Fitting a nanobody to a mixed oily and charged surface

How can a binder cover oily side chains without stranding the charged ones beside them? Burying hydrocarbon is generally favourable, but a charge taken out of water needs a new partner. That is the problem at this site on an antibiotic biosynthesis monooxygenase from an Anaerolineae bacterium. All structures and outcomes here are computed, with no experimental confirmation.

Target sequence: MIVIHVVVSIKPEYQAEFVSQEQKFMAAAQQMAGCRSFSLYKDVHQENTFAIYETWETSADFENYQQSDLFSQYRQSIGPMLMGEPTSNYYNAAPLTN

Starting nanobody: QVQLVESGGALVQPGGSLRLSCAASGFTSSITAMRWYRQAPGKEREWVAGMNIIFGRTSYEDSVKGRFTISRDDARNTVYLQMNSLKPEDTAVYYCNVMSFYDYWGQGTQVTVSS

Co-folded model of the target and the binder:
Amino acid sequence: MIVIHVVVSIKPEYQAEFVSQEQKFMAAAQQMAGCRSFSLYKDVHQENTFAIYETWETSADFENYQQSDLFSQYRQSIGPMLMGEPTSNYYNAAPLTN
Amino acid sequence: QVQLVESGGALVQPGGSLRLSCAASGFTSSITAMRWYRQAPGKEREWVAGMNIIFGRTSYEDSVKGRFTISRDDARNTVYLQMNSLKPEDTAVYYCNVMSFYDYWGQGTQVTVSS
């Protein structure tokens, strides 16, 4: 199982628009093959900061998502909203509990 | 600031070899992919070879399979393209492409294959 943890900082003037666009994007991404979960979180102590957690069945499923038009269009739409490049962490993981 | 510097382009005879280098610096986020593209005069830029950094997978355009090898030096954030059995049709400006969240491009290095 592939786990991705993304930290993103969003310009103050785009906070609400980012959340709205991210929710639409997440709904579309969750329909892609192998997507197990896709969630948005807000840092309650930092108003500009969000975390995104993704889980994918296989590395091939995640690679197909990264190469998709969906992801390409997403990067173009949120790029102007960013206060810098997102920080992404990648893990190959298995649940310790069922 | 992100910088990509290609080097190693040269004039070489058919059947010859070259090794291209692309040194990447200034990245604050994890690099996820490293790729080579080329553009011949009057043609569109075309993908040649790529490496998925996350999973360590390499891939090649069909006309270069078995002749070209992409590799990297993790310690120096440098990607290489070893080009063997060069043909006149390999003549092009070769571009490095490196992806983190954004795609970044170098300015290119000229490879010329002629007798």

Numbering runs sequentially along each chain, without an antibody scheme. Initially, the binder's CDR2 loop meets the helix carrying target E63, CDR3 lies around target R75 and E85, and CDR1 also reaches target E85. Each step changes the best binder so far, called the parent sequence.

Q: What does I53V+I54L+Y102F do to complex formation?

A: Complex formation is predicted to be favoured, and all three changes are kept. In CDR3, F102 sheds a hydroxyl and moves from target E85 to G79 and L82, a less polar setting that plausibly suits it. In CDR2, L54 adds target F62 to its contact with Y90, while position 53 has no steady partner before or after. Credit cannot be divided.

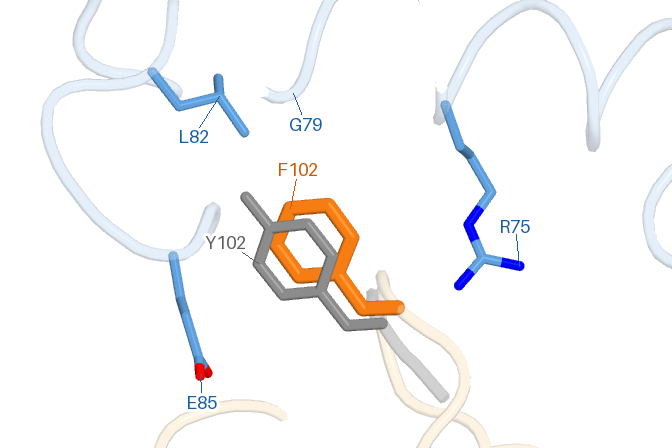
Y102F near target G79, L82 and E85, with the old side chain gray, the new one orange and target residues blue. The close-ups each come from a single predicted structure, whose polar contacts are dashed; the text counts only contacts that most of the models share.

Q: Does N52D+F55I+F101W favour binding or disfavour it?

A: It is predicted to disfavour it, so the parent stays. No reliable arrangement emerges. In the parent, N52 hydrogen-bonds to target E63, so aspartate there may be repelled, but the changes also disturb two phenylalanines that cover hydrophobic target residues.

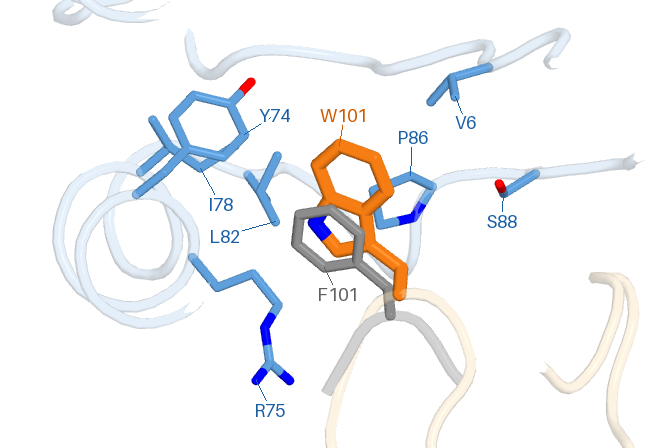
F101W among target Y74, R75, I78 and L82.

Q: How would F55L change the binder's engagement with the target?

A: Predicted engagement is about unchanged, and the change is not adopted. This CDR2 position trades target I2 and F62 for A60 and E63. Binder R57 loses its salt bridge to target E63, while CDR1 gains hydrogen bonds to the backbone of target S88. These shifts may cancel.

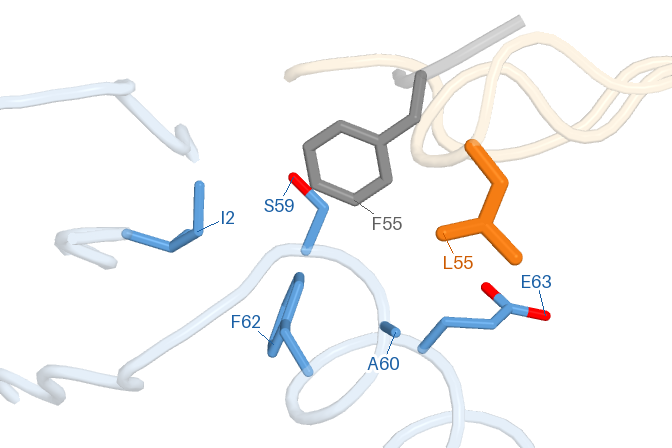
F55L beside target I2, S59, A60, F62 and E63.

Q: Relative to the parent sequence, would S29M be expected to raise or lower binding?

A: Raise it, most likely, and M29 is carried forward. This CDR1 position gives up a hydrogen bond to the backbone of target P86 and rests its longer, flexible side chain against target E85. Binder F102 and Y104 also gain contacts with that glutamate, and S30 bonds to the backbone of target S88, suggesting that the loops settle better together.

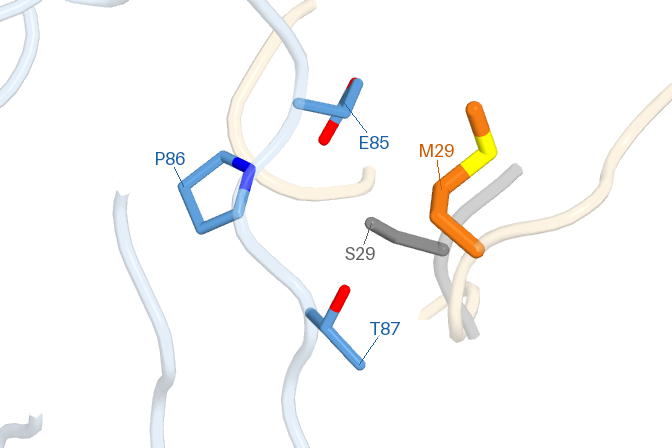
S29M beside target E85 and P86.

Q: With M29 in place, which direction does binding move with F55L?

A: Downward, in the prediction, so F55 stays. Leucine touches target S59 and E63 but gives up I2 and F62, and binder R57 loses its hydrogen bond to target S59. This time CDR1 gains nothing, which may explain the different result.

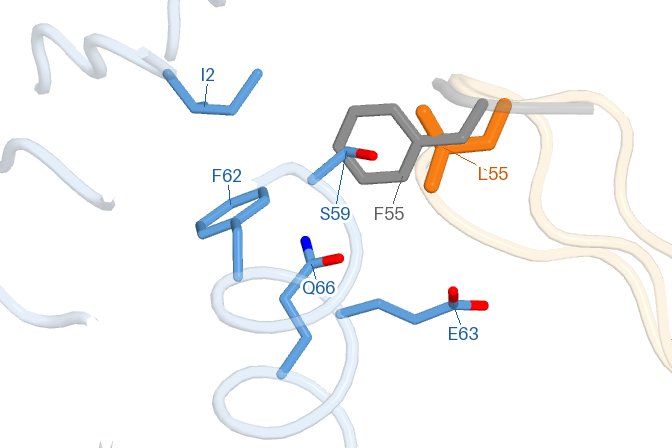
F55L near target I2, S59, F62 and E63.

Q: Is L54S+R57D+F102I bad news for binding?

A: Yes, predicted binding suffers greatly, and the parent stands. The complex is too uncertain to interpret. S54 removes the hydrocarbon that covered target F62 and Y90, D57 puts a negative charge where arginine paired with target E63, and I102 removes the ring beside target L82. Any could contribute.

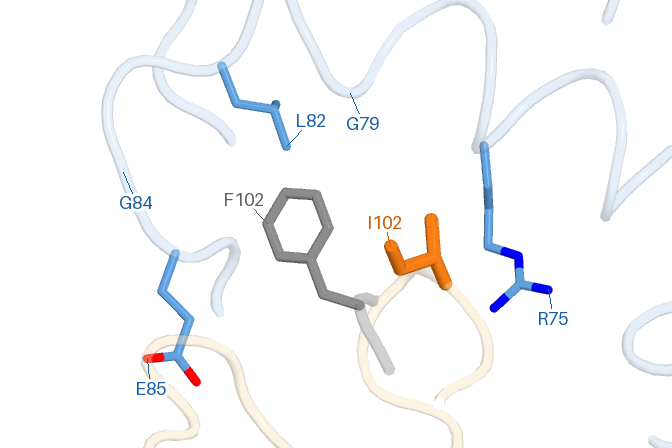
F102I near target G79, L82 and E85.

Q: What outcome would you predict for N52T+F55L+S100A?

A: Complex formation is predicted to be strongly favoured, and this becomes the parent sequence. T52 keeps the hydrogen bond to target E63 and also reaches Q67. The backbones of binder L54 and L55 now bond to that glutamate too, while the binder lets go of target Y90. In CDR3, A100 loses serine's hydrogen bond to target E85 and makes only faint contact. CDR2 appears to reseat around target E63, though this step cannot say which change is responsible.

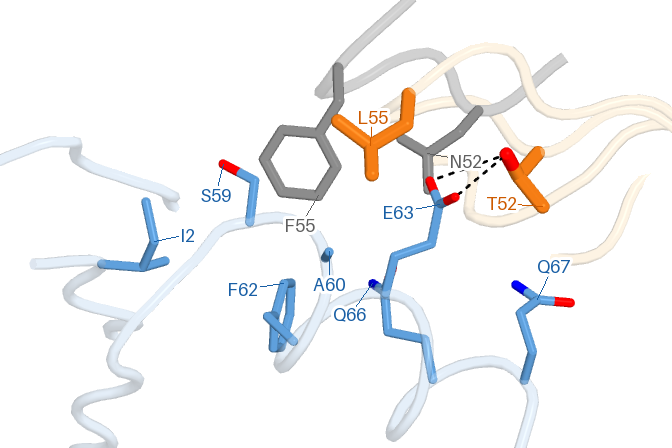
F55L and N52T around target S59, A60, E63 and Q67.

Q: Does L54D+L55V+F101R help binding or hinder it?

A: It is predicted to hinder it severely and is discarded. With no trustworthy placement, only inference is possible: D54 brings a like charge toward target E63, V55 shortens a contacting side chain, and R101 puts a charge where phenylalanine sat among largely hydrophobic target residues.

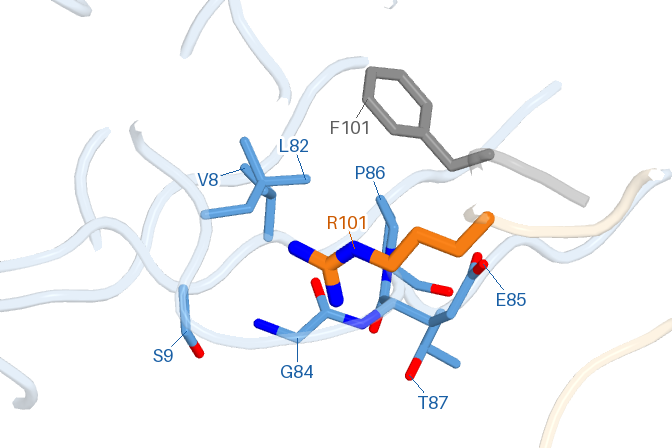
F101R, laid onto the parent's pose, near target L82, E85 and P86.

Q: How would F101V alter engagement with the target?

A: It weakens predicted engagement, so F101 stays. Valine keeps the backbone hydrogen bonds to target R75 and E85 and still touches L82 and P86, but no longer reaches F71, Y74 or I78. It seems too small to fill this hydrophobic pocket.

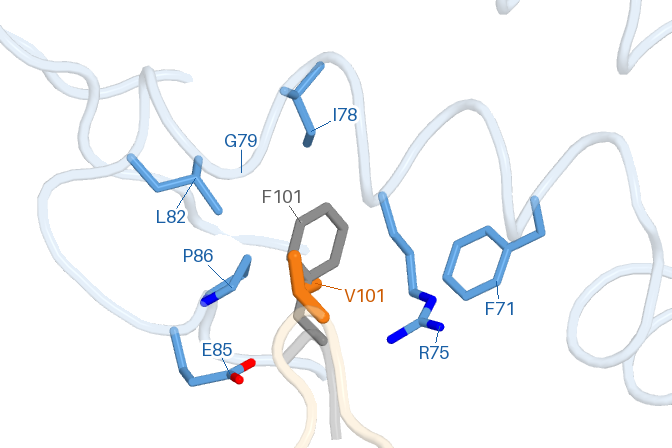
F101V among target F71, I78, L82 and P86.

Q: Should T52N+L55K+Y104K raise or lower binding relative to the parent?

A: Lower it, most likely by a lot, and nothing is kept. Lysines near target E63 and E85 might look complementary, yet no dependable complex forms in the model. They replace L55's fit against the target helix and Y104's hydrogen bond to target E85, and their effects cannot be separated from that of N52.

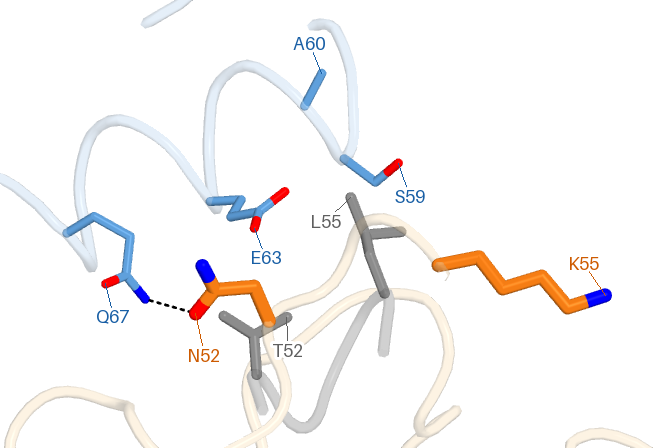
T52N and L55K near target S59, A60, E63 and Q67.

Q: Which way does binding move with A100G+F101P+F102L?

A: Steeply downward, as modelled, so the parent remains. P101 touches only target P86 and, lacking a backbone NH, cannot donate a hydrogen bond. L102 loses target G79, L82 and E85. G100 and L102 form backbone bonds to target R75, apparently poor compensation for both CDR3 rings.

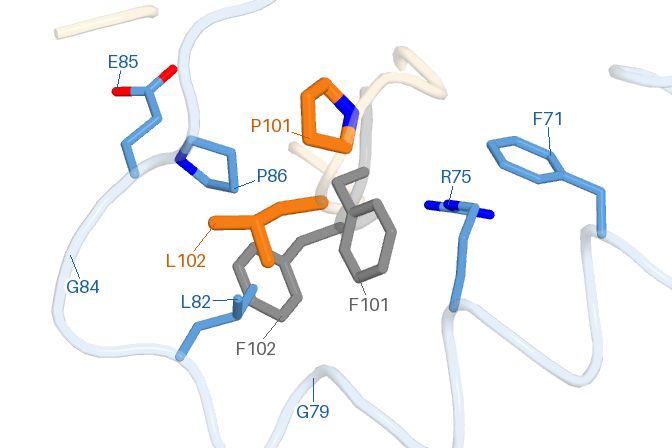
F101P and F102L near target R75, L82, E85 and P86.

Q: Does M29S+L55F+A100S spell trouble for binding?

A: Yes, predicted binding falls sharply, and these reversions are dropped. S29 and S100 regain hydrogen bonds to the target, and F55 has the same partners as leucine. However, binder L54 loses target S59, and F102 and Y104 loosen their hold on target E85. These contacts do not fully explain so large a fall.

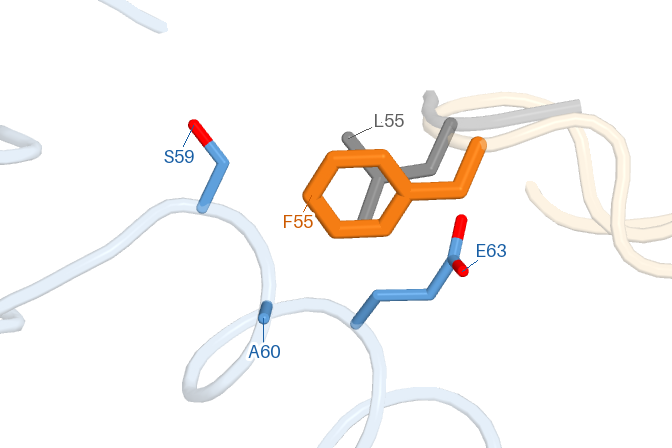
L55F beside target S59, A60 and E63.

Q: What would L54Y do to complex formation?

A: Complex formation is predicted to be strongly disfavoured, so L54 stays. Leucine nestles against target S59, F62 and E63, with its backbone bonded to the glutamate. Tyrosine merely grazes that glutamate, suggesting that its ring is too bulky for the loop to seat.

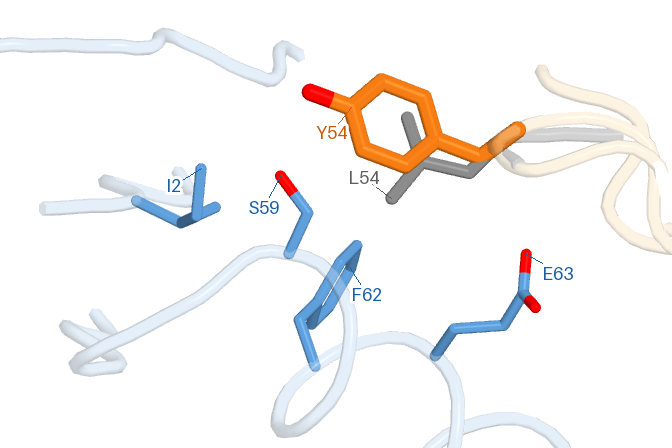
L54Y near target S59, F62 and E63.

Q: Is binding favoured or disfavoured by R57L?

A: Disfavoured, by prediction, and R57 is retained. This CDR2 arginine forms a salt bridge with target E63 and a hydrogen bond with N64. Leucine can make neither and hardly reaches the target, so this position appears to need its charged, polar tip.

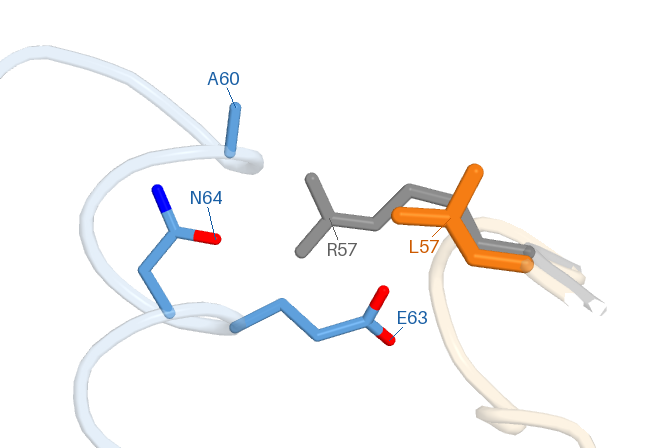
R57L beside target E63 and N64.

Q: How would M29S+T32I+F101W affect engagement?

A: Engagement is expected to weaken, leaving the parent in place. In CDR1, S29 hydrogen-bonds to target P86 and S88, and I32 adds target F71. W101 reaches target V6 but loses F71 and L82, while binder F102 loses target G79 and its backbone bond to E85. The larger ring may displace its neighbour, though it is not tested alone.

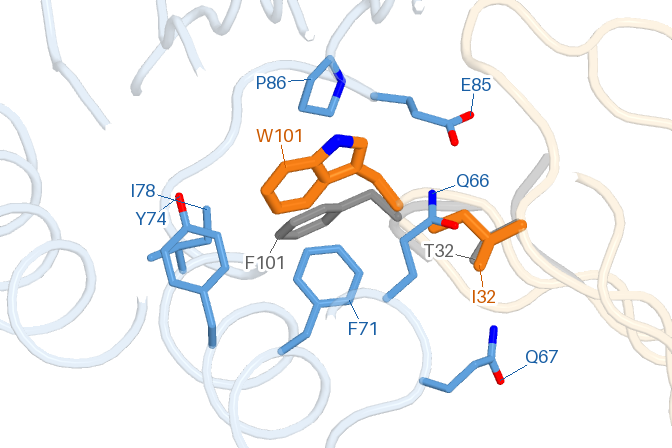
F101W and T32I near target Q66, F71, Y74 and I78.

Q: Compared with the parent, would T52M+M99G+F102Y raise binding or lower it?

A: Lower it greatly, the prediction says, and none is adopted. M52 still touches target E63 and Q67 but loses the hydrogen bond. In CDR3, G99 abandons methionine's contacts with target F71 and R75. Y102 adds a hydrogen bond to the backbone of target G79, which seemingly cannot offset these losses.

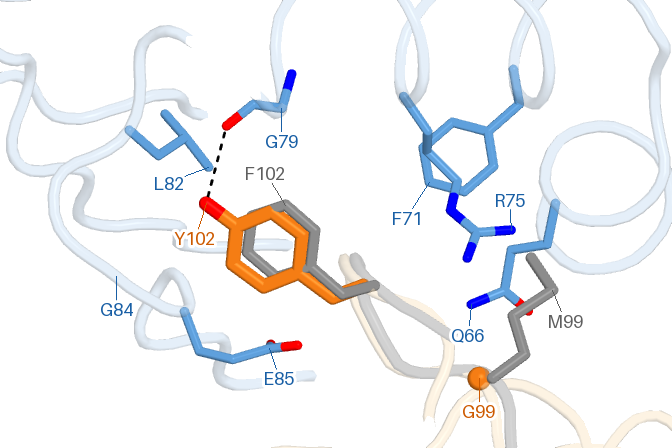
F102Y and M99G near target F71, R75, G79 and L82.

Q: Where does binding go with T52N?

A: Far downward, as computed, so T52 stays. Asparagine still hydrogen-bonds to target E63 but misses Q67, and binder L54 loses its contacts with target S59 and E63, including the backbone bond. Threonine's compact, branched shape probably helps position the loop, making it a likely contributor to the earlier gain from N52T+F55L+S100A.

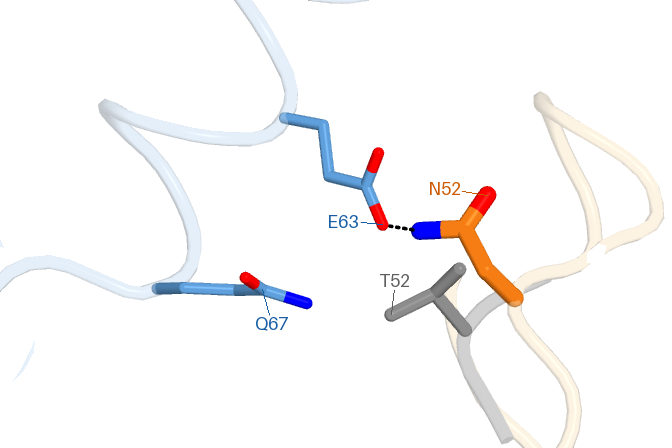
T52N beside target E63 and Q67.

The best design overall carries S29M+N52T+I53V+I54L+F55L+S100A+Y102F. It is predicted to bind far better than the starting nanobody, with a confidently modelled interface.

Final sequence: QVQLVESGGALVQPGGSLRLSCAASGFTMSITAMRWYRQAPGKEREWVAGMTVLLGRTSYEDSVKGRFTISRDDARNTVYLQMNSLKPEDTAVYYCNVMAFFDYWGQGTQVTVSS

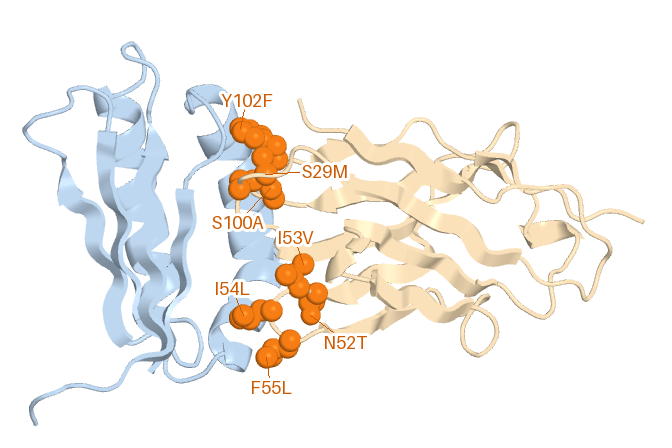
The final complex, with the target pale blue, the binder pale orange and side chains that differ from the start as orange spheres.

What, then, does this target want? Around target E63, the predictions favour a closely seated CDR2: a small, branched hydrogen-bond donor at binder position 52, leucine at 54 and a positive arginine at 57. Leucine at 55 depends on context, appearing in an improvement only alongside T52 and A100.

In CDR3, the predictions favour phenylalanine at 101 to fill the pocket of target F71, Y74, I78 and L82. The best design also has F102 against target G79 and L82, M99 and D103 meeting target R75, and Y104 bonded to target E85, though none is tested alone. In CDR1, methionine at 29 is preferred to serine beside that same glutamate.

The predictions argue against asparagine at 52, a bulky ring at 54, losing the charge at 57 and shrinking 101. Acidic residues facing target E63 also look unpromising, although that evidence comes only from combined changes.